The binder, an antibody Fv, covers a surface of strands and loops on the PITH domain-containing protein of Guillardia theta, where hydrophobic and charged side chains lie close together.

Target sequence: MEDLYDHVERKQCECLNADESFPLSNAIDREAREDDEKFLKSDCDAQLLLHIAFQQIVKIHSIVIYTCQKHRAVGPKKIALFVNKPHLDFSSCESEKTSQEMELTDDLLDGRPLELKFTSFQNVSSLSILVKGNMSGDEDEPTIISKLSFLGFTTNIEGRKRTLEEQKAACELTCSTSCFYSTNPLTSLSDQLPAIG

Starting design: VH: DVKLQESGGGLVQPGGSLKLSCAASGFTFSSYDMSWVRQTPEKRLEWVAYIDDGGGDTYYPDTVKGRFTISRDNAKNTLYLQMNSLKEDTAMYYCARHADSSSSTGLMDVWGAGTTVTVSS VL: DIQMTQSPSSLSASLGGKVTITCKASQDLFKFLAWYQHKPGKGPRLLIHYASTLQPGIPSRFSGSGSGRDYSFSISNLEPEDIATYYCLQYVDGATFGGGTKLEIK

A model of the two together, with the target as the first chain:
Amino acid sequence: MEDLYDHVERKQCECLNADESFPLSNAIDREAREDDEKFLKSDCDAQLLLHIAFQQIVKIHSIVIYTCQKHRAVGPKKIALFVNKPHLDFSSCESEKTSQEMELTDDLLDGRPLELKFTSFQNVSSLSILVKGNMSGDEDEPTIISKLSFLGFTTNIEGRKRTLEEQKAACELTCSTSCFYSTNPLTSLSDQLPAIG
Amino acid sequence: DVKLQESGGGLVQPGGSLKLSCAASGFTFSSYDMSWVRQTPEKRLEWVAYIDDGGGDTYYPDTVKGRFTISRDNAKNTLYLQMNSLKEDTAMYYCARHADSSSSTGLMDVWGAGTTVTVSS
Amino acid sequence: DIQMTQSPSSLSASLGGKVTITCKASQDLFKFLAWYQHKPGKGPRLLIHYASTLQPGIPSRFSGSGSGRDYSFSISNLEPEDIATYYCLQYVDGATFGGGTKLEIK
């Protein structure tokens, strides 16, 4: 089991309702996620919808959701997880079946790994994380996440190359045709999306 | 009271088949993942099957894969283990409930008292 | 597969005493280790999860500790009802029990 950081396709990750000054990269980038002065913050209200892409199909055992102590009172409390559904928005999440729902306490935001439901995360190309509310209980209060990381296992497609369908599943985080098998720069994807991410 | 009760154990010949049942009561069975765990004559505990709350996903260790089938009937609050091609499978078989993943661990927190399977000619 | 080495295989101790059982894993468990109590004629009972967290209703004389590959479980103020076999369980990759420790009160 390992930290899956090297298997996250960071350029394909996005976050809806992120404050432009406090983007998703503050929580997932190697150095920034260890800096308590850098964090992901929601913009309009407490809600966040994170789309995390992986370079290959992974098994996710546990998730680390850390909010530094200074901001713990607005750390995520109610979250929902969706596997391999990278095109969800806030409204479509309401009708979509969750892979797991969690209600956190503030002592669980201290960097300890949180075990995920065993059966639901065995073949993950993308993970969507909906924050429904935070520790303040005030839906107008922004949510802060200082670090997001994953523990798990890489998978190999036994005895064959990944099919185009499997590669497309890993790339369909943004519906972009510029995603060429996880290793290519996706400059056209960045040009096609809003600056919010 | 939360309770699990296994049944269907017995004596069976090598290469034979046996189906175990586990009756659940005192909780919402359809909301919980379930497992079978066995204790060998050497007193080792071995996980042998896992099924999710809806019955759609199952998992087995290599030692029983292809020979054992876990299933459930949520309308009858019953868990099953179909065991085929029996060989070195003599053990006490336990039915176990996994804790709700929303509030704690995915560990087996409720167990039955077990049913004995003996594979002997 | 993750290998679990539990020691000792058996123990004898006096009422009111303290015992310690250890489990060593072949790889880092990230504290995803549990302790179970098993008495004859009953199913196993979960005592501790995440290396050190007591289950509700478990007396505080039971304790667990450890990290990485090395974990310990202790019972203080031994009582007659503590006669049982104790097992550790890793839950990082599948589930693997330790070989068990039979505790007797002399």

The site includes the target's N-terminal M1, strands bearing K59, H61, Q100 to E103, L151 and F153, and a loop spanning P113 to S120. Numbering is sequential along each chain, not by an antibody scheme. All structures and outcomes here are computed rather than measured. Each round is compared with the working design, the best so far.

## Round 1

Problem: What do heavy-chain D33->R and light-chain F30->E do to the starting design?

Solution: The pair is computed to be strongly unfavorable. In CDR-H1, arginine still touches target K117 but replaces a salt bridge with like charges. In CDR-L1, glutamate keeps contact with target M1 and loses hydrophobic L151. Either change could be costly.

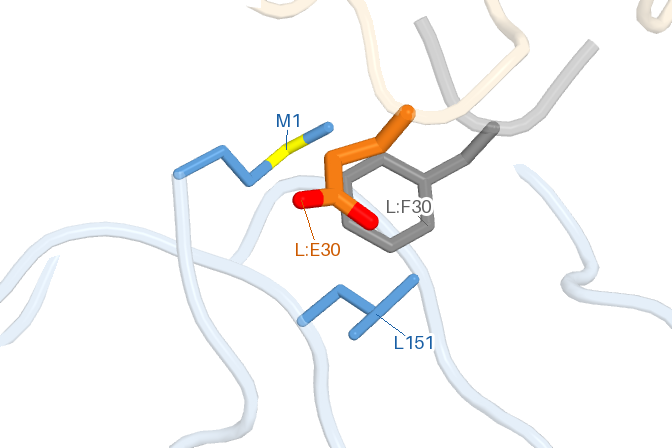
Light-chain F30->E near target M1 and L151, with the old side chain gray, the new one orange and target residues blue. Only one of the repeated predictions is pictured each time, with dashes for its possible hydrogen bonds; a bond that most other predictions lack is treated as absent in the text.

## Round 2

Problem: How do heavy-chain D33->E, S104->G and G106->R fare?

Solution: They are computed to be favorable and enter the working design. The pose shifts, and E33 contacts target K117 without the salt bridge. In CDR-H3, G104 gains a backbone-to-backbone hydrogen bond with target E115, while R106 keeps its position's backbone bond and also rests against E115. Glycine's flexibility and a positive charge near glutamate may help, though neither is tested alone.

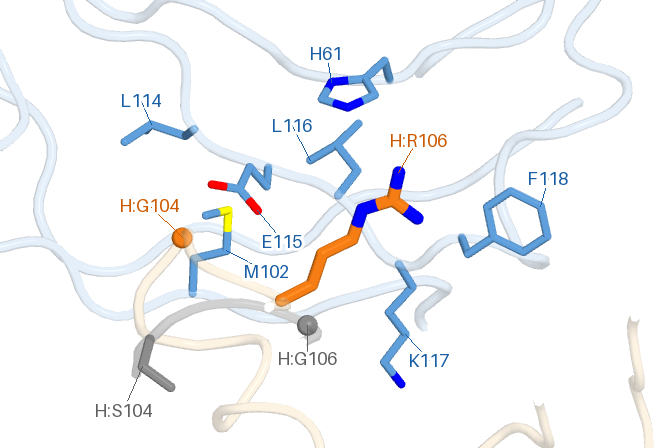
Heavy-chain G106->R and S104->G beside target H61, M102 and L114 to F118.

## Round 3

Problem: What follows from heavy-chain E33->D, S101->P and L107->P?

Solution: The result is computed to be strongly unfavorable. The shorter D33 hardly reaches target K117, P101 loses serine's backbone hydrogen bond to target Q100, and P107 makes no lasting contact. Proline restricts the backbone and lacks an amide hydrogen, so two may distort CDR-H3, consistent with the shifted pose.

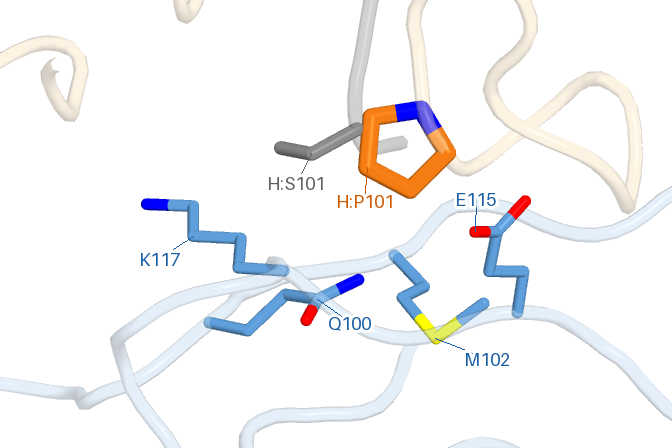
Heavy-chain S101->P near target Q100, M102, E115 and K117.

## Round 4

Problem: What happens with heavy-chain G104->H and R106->E plus light-chain F32->N?

Solution: This set is computed to be strongly unfavorable. The binder cannot be placed reliably, so its new contacts are unknown. Previously, G104 and R106 bonded to target E115, and F32 lay against target M1, H61, P113, E115 and L151. Removing that ring or placing an acid near E115 could plausibly disrupt the fit.

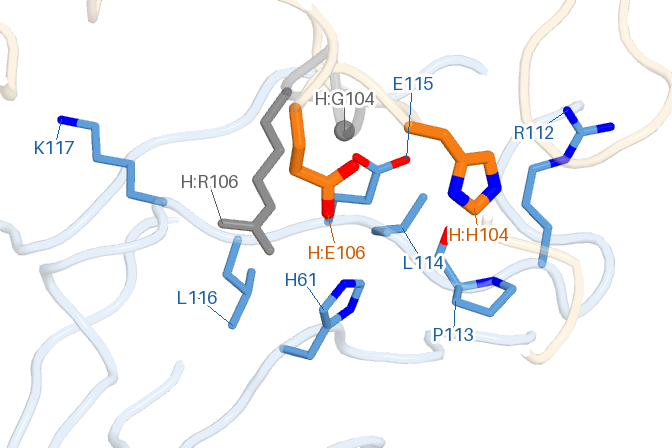
Heavy-chain R106->E and G104->H, laid onto the earlier pose, near target H61 and R112 to K117.

## Round 5

Problem: How about heavy-chain D57->S and L107->F with light-chain F30->L?

Solution: Together they are computed to be unfavorable. In CDR-H2, S57 loses most of aspartate's contact with target T119. F107 only grazes target E115, as leucine does, and L30 still meets target M1. Looser packing at T119 may contribute, despite new contacts from heavy-chain R106.

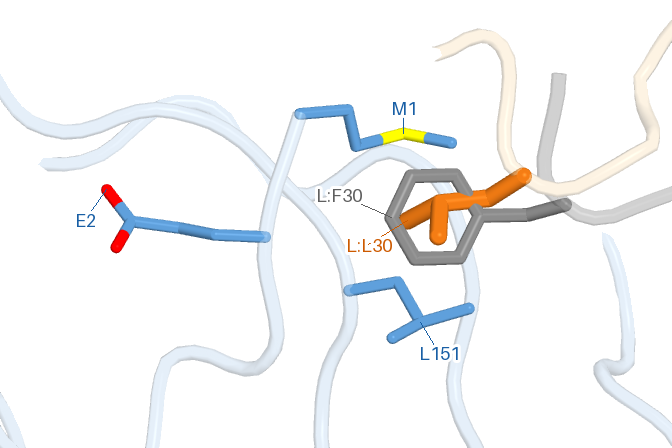
Light-chain F30->L near target M1, E2 and L151.

## Round 6

Problem: Do heavy-chain E33->D and S101->T with light-chain V92->A change the prediction?

Solution: They are computed to be about neutral, and the working design stays. D33 loses target K117, T101 loses target Q100, and A92 in CDR-L3 retreats from target M1. Light-chain F30 gains target E2, but the contacts do not explain why the losses cost so little.

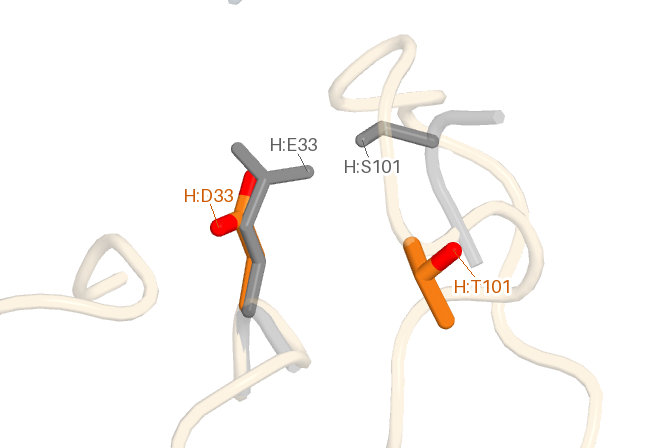
Heavy-chain S101->T and E33->D, with the old binder laid onto the new pose and no target residue close enough to draw.

## Round 7

Problem: What comes of heavy-chain D53->W and S102->H with light-chain Q27->Y?

Solution: The combination is computed to be unfavorable. W53 in CDR-H2 touches target K117 but cannot keep the salt bridge, while H102 and Y27 merely brush the target. As the pose shifts, heavy-chain D52 and D57 pair with K117 instead, but G104 and R106 lose contacts with target E115, which may explain the cost.

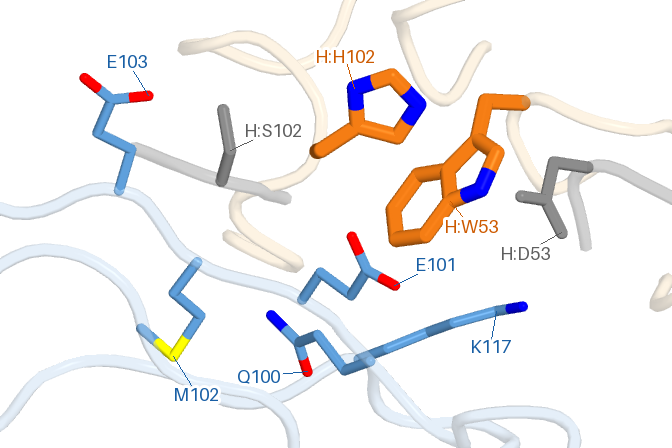
Heavy-chain S102->H and D53->W near target Q100 to E103 and K117.

## Round 8

Problem: Where do heavy-chain D53->N and L107->F lead?

Solution: These substitutions are computed to be unfavorable. Asparagine resembles aspartate but lacks its charge, and the salt bridge to target K117 disappears. F107 remains marginal, while heavy-chain G104 loses its bond to target E115 and R106 gains a salt bridge there. Either the lost charge or the rearranged CDR-H3 could be responsible.

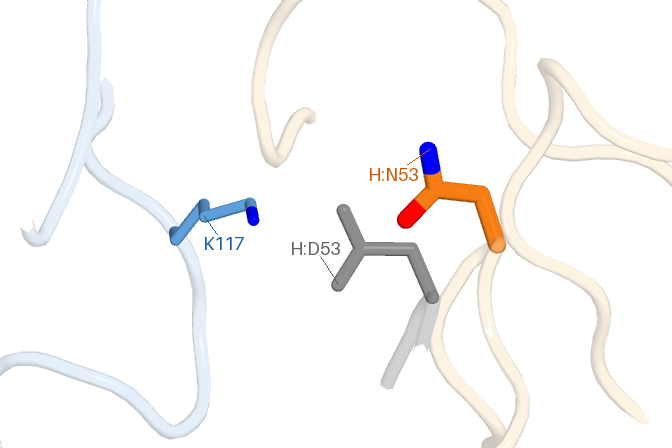
Heavy-chain D53->N beside target K117.

## Round 9

Problem: What is the effect of heavy-chain D52->G and D53->S with light-chain Y91->R?

Solution: It is computed to be roughly neutral, so none is kept. G52 and S53 make no stable contact, giving up the D53 salt bridge to target K117. In CDR-L3, R91 retains the backbone bond to target H61, forms a salt bridge with E115 and touches F118. One charge pair may offset the other.

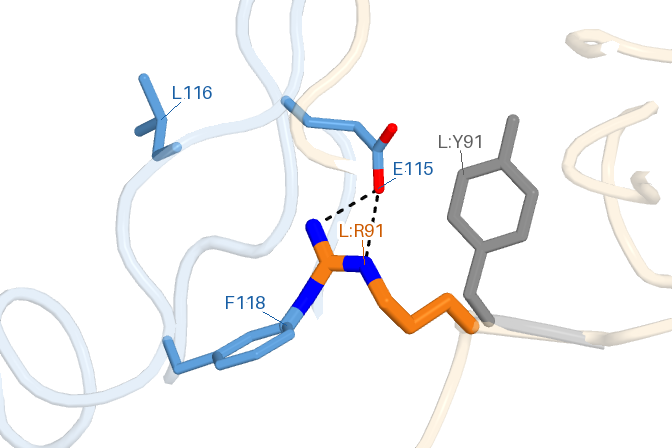
Light-chain Y91->R near target E115, L116 and F118.

## Round 10

Problem: How does the design respond to heavy-chain S102->T and light-chain V92->A?

Solution: The pair is computed to be favorable and joins the working design. Both new residues touch the target only lightly, with A92 giving up valine's packing against target M1. Heavy-chain S101, however, gains contact with target M102 and a hydrogen bond to the E103 backbone, while G104 loses its bond to target E115. The benefit may be indirect, with branched threonine settling CDR-H3 against the strand.

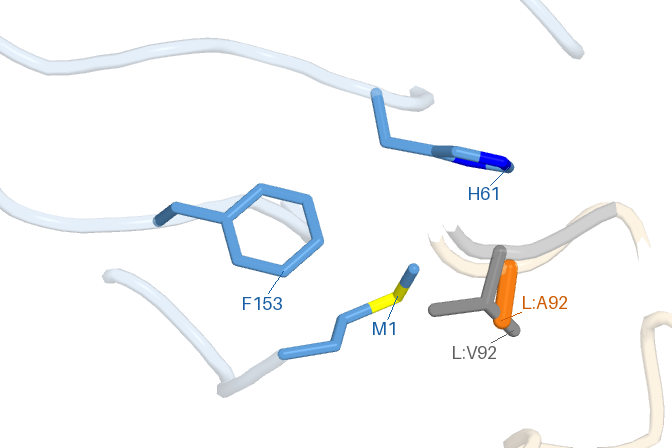
Light-chain V92->A near target M1, H61 and F153.

## Round 11

Problem: What if heavy-chain D53->N accompanies light-chain F30->Y and F32->Y?

Solution: That variant is computed to be strongly unfavorable. N53 loses the salt bridge to target K117, although heavy-chain D52 forms one. Y30 broadens its contacts, but Y32 trades target P113 and L151 for E115, and heavy-chain S101 loses its strand contacts. The added hydroxyls may suit this largely hydrophobic patch poorly, though their effect is not isolated.

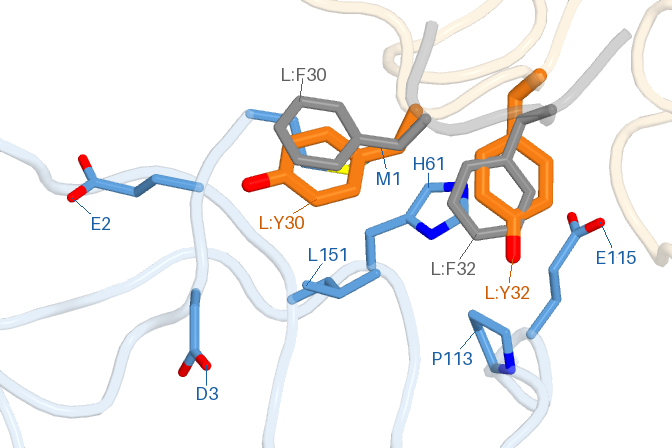
Light-chain F32->Y and F30->Y near target M1, H61, P113, E115 and L151.

## Round 12

Problem: How do heavy-chain T105->V and light-chain F30->S and D93->N compare?

Solution: They are computed to be unfavorable. V105 lies along the target loop but lacks the hydroxyl to hydrogen-bond with E115. Small S30 scarcely reaches target M1, and N93 loses the salt bridge to target K59. Gains elsewhere apparently fail to cover these losses.

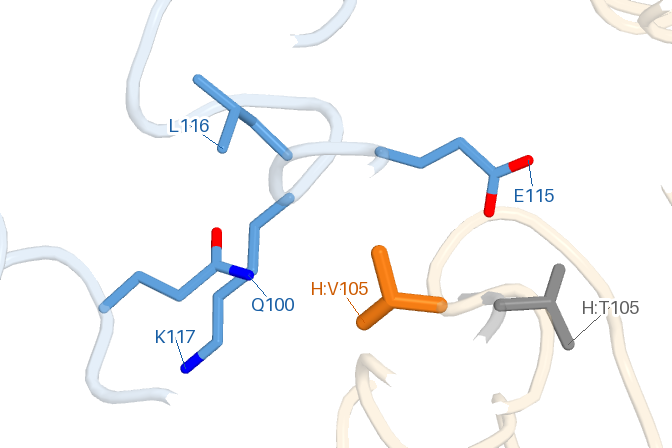
Heavy-chain T105->V, with the old binder laid onto the new pose, near target Q100 and E115 to K117.

## Round 13

Problem: What results from heavy-chain S101->T and light-chain D93->N?

Solution: The change is computed to be about neutral and is not retained. T101 keeps target M102 and exchanges the bond to E103 for bonds to Q100 and the E115 backbone. N93 replaces the salt bridge to target K59 with a hydrogen bond. These polar contacts seem broadly interchangeable.

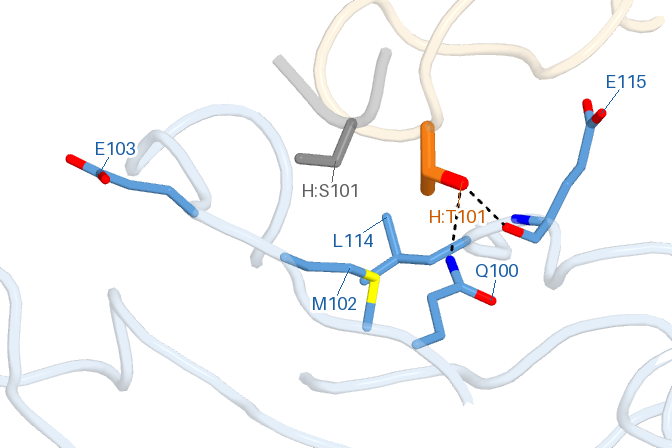
Heavy-chain S101->T near target Q100, M102, E103, L114 and E115.

## Round 14

Problem: What about heavy-chain E33->D and Y50->P?

Solution: This pairing is computed to be unfavorable. D33 gains a salt bridge to target K117, and P50 in CDR-H2 still meets target F118 and T119, so the local contacts offer no explanation. The cost may lie in CDR-H3, where S101 and T105 lose their hydrogen bonds to the target.

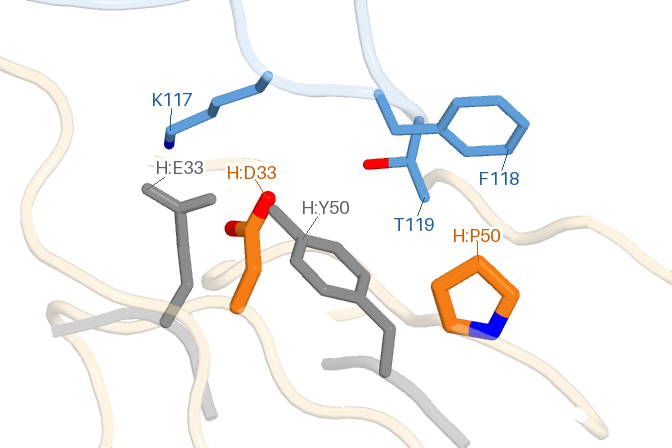
Heavy-chain Y50->P and E33->D near target K117, F118 and T119.

## Round 15

Problem: How do heavy-chain Y50->I and light-chain F30->W and D93->N turn out?

Solution: Their net effect is computed to be about neutral, leaving the working design unchanged. I50 preserves contact with target F118 and T119, the larger W30 adds target E2 and L151, and heavy-chain E33 gains hydrogen bonds. These gains may balance N93's lost salt bridge to target K59 and lost bonds from heavy-chain S101 and T105.

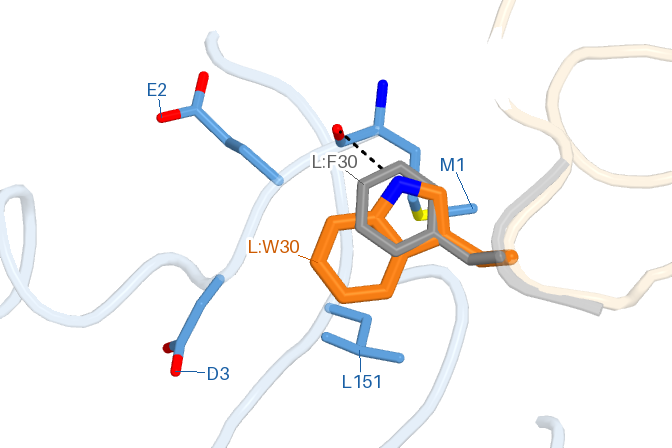
Light-chain F30->W near target M1, E2, D3 and L151.

## What the target wants

The best design comes from round 10 and is computed to be far more favorable than the start, with a confidently predicted interface. It carries heavy-chain D33->E, S102->T, S104->G and G106->R, plus light-chain V92->A.

Final design: VH: DVKLQESGGGLVQPGGSLKLSCAASGFTFSSYEMSWVRQTPEKRLEWVAYIDDGGGDTYYPDTVKGRFTISRDNAKNTLYLQMNSLKEDTAMYYCARHADSTSGTRLMDVWGAGTTVTVSS VL: DIQMTQSPSSLSASLGGKVTITCKASQDLFKFLAWYQHKPGKGPRLLIHYASTLQPGIPSRFSGSGSGRDYSFSISNLEPEDIATYYCLQYADGATFGGGTKLEIK

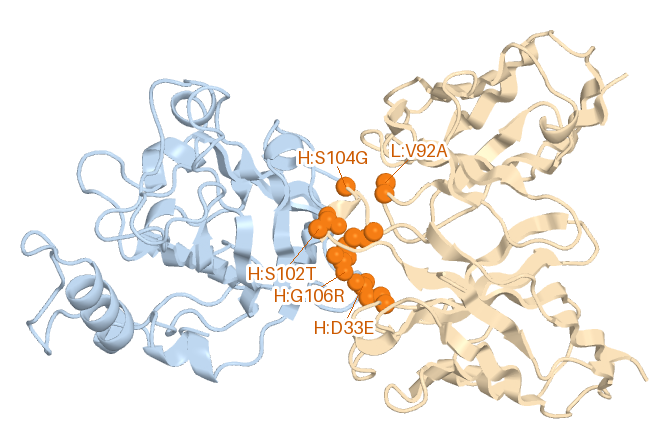
The final complex, with the target pale blue, the binder pale orange and side chains differing from the start as orange spheres.

The predictions favor acidic heavy-chain residues at 33 and 53 around target K117, small hydroxyl-bearing residues at heavy-chain 101 and 105 for hydrogen bonds, and heavy-chain R106 beside target E115. Heavy-chain Y50 and Y59 cover target F118, with isoleucine tolerated at 50 in one combination.

On the light chain, they favor F30 and F32 over the patch around target M1, with tryptophan tolerated at 30. Light-chain Y91 bonds through its backbone to target H61, and aspartate or asparagine at 93 faces target K59 and F153.

Designs fare worse with prolines at the tested heavy-chain sites, like charges facing target K117 or E115, asparagine at heavy-chain 53, or light-chain phenylalanines at 30 and 32 made smaller or both turned to tyrosine. Because every round combines substitutions, these preferences remain inferences.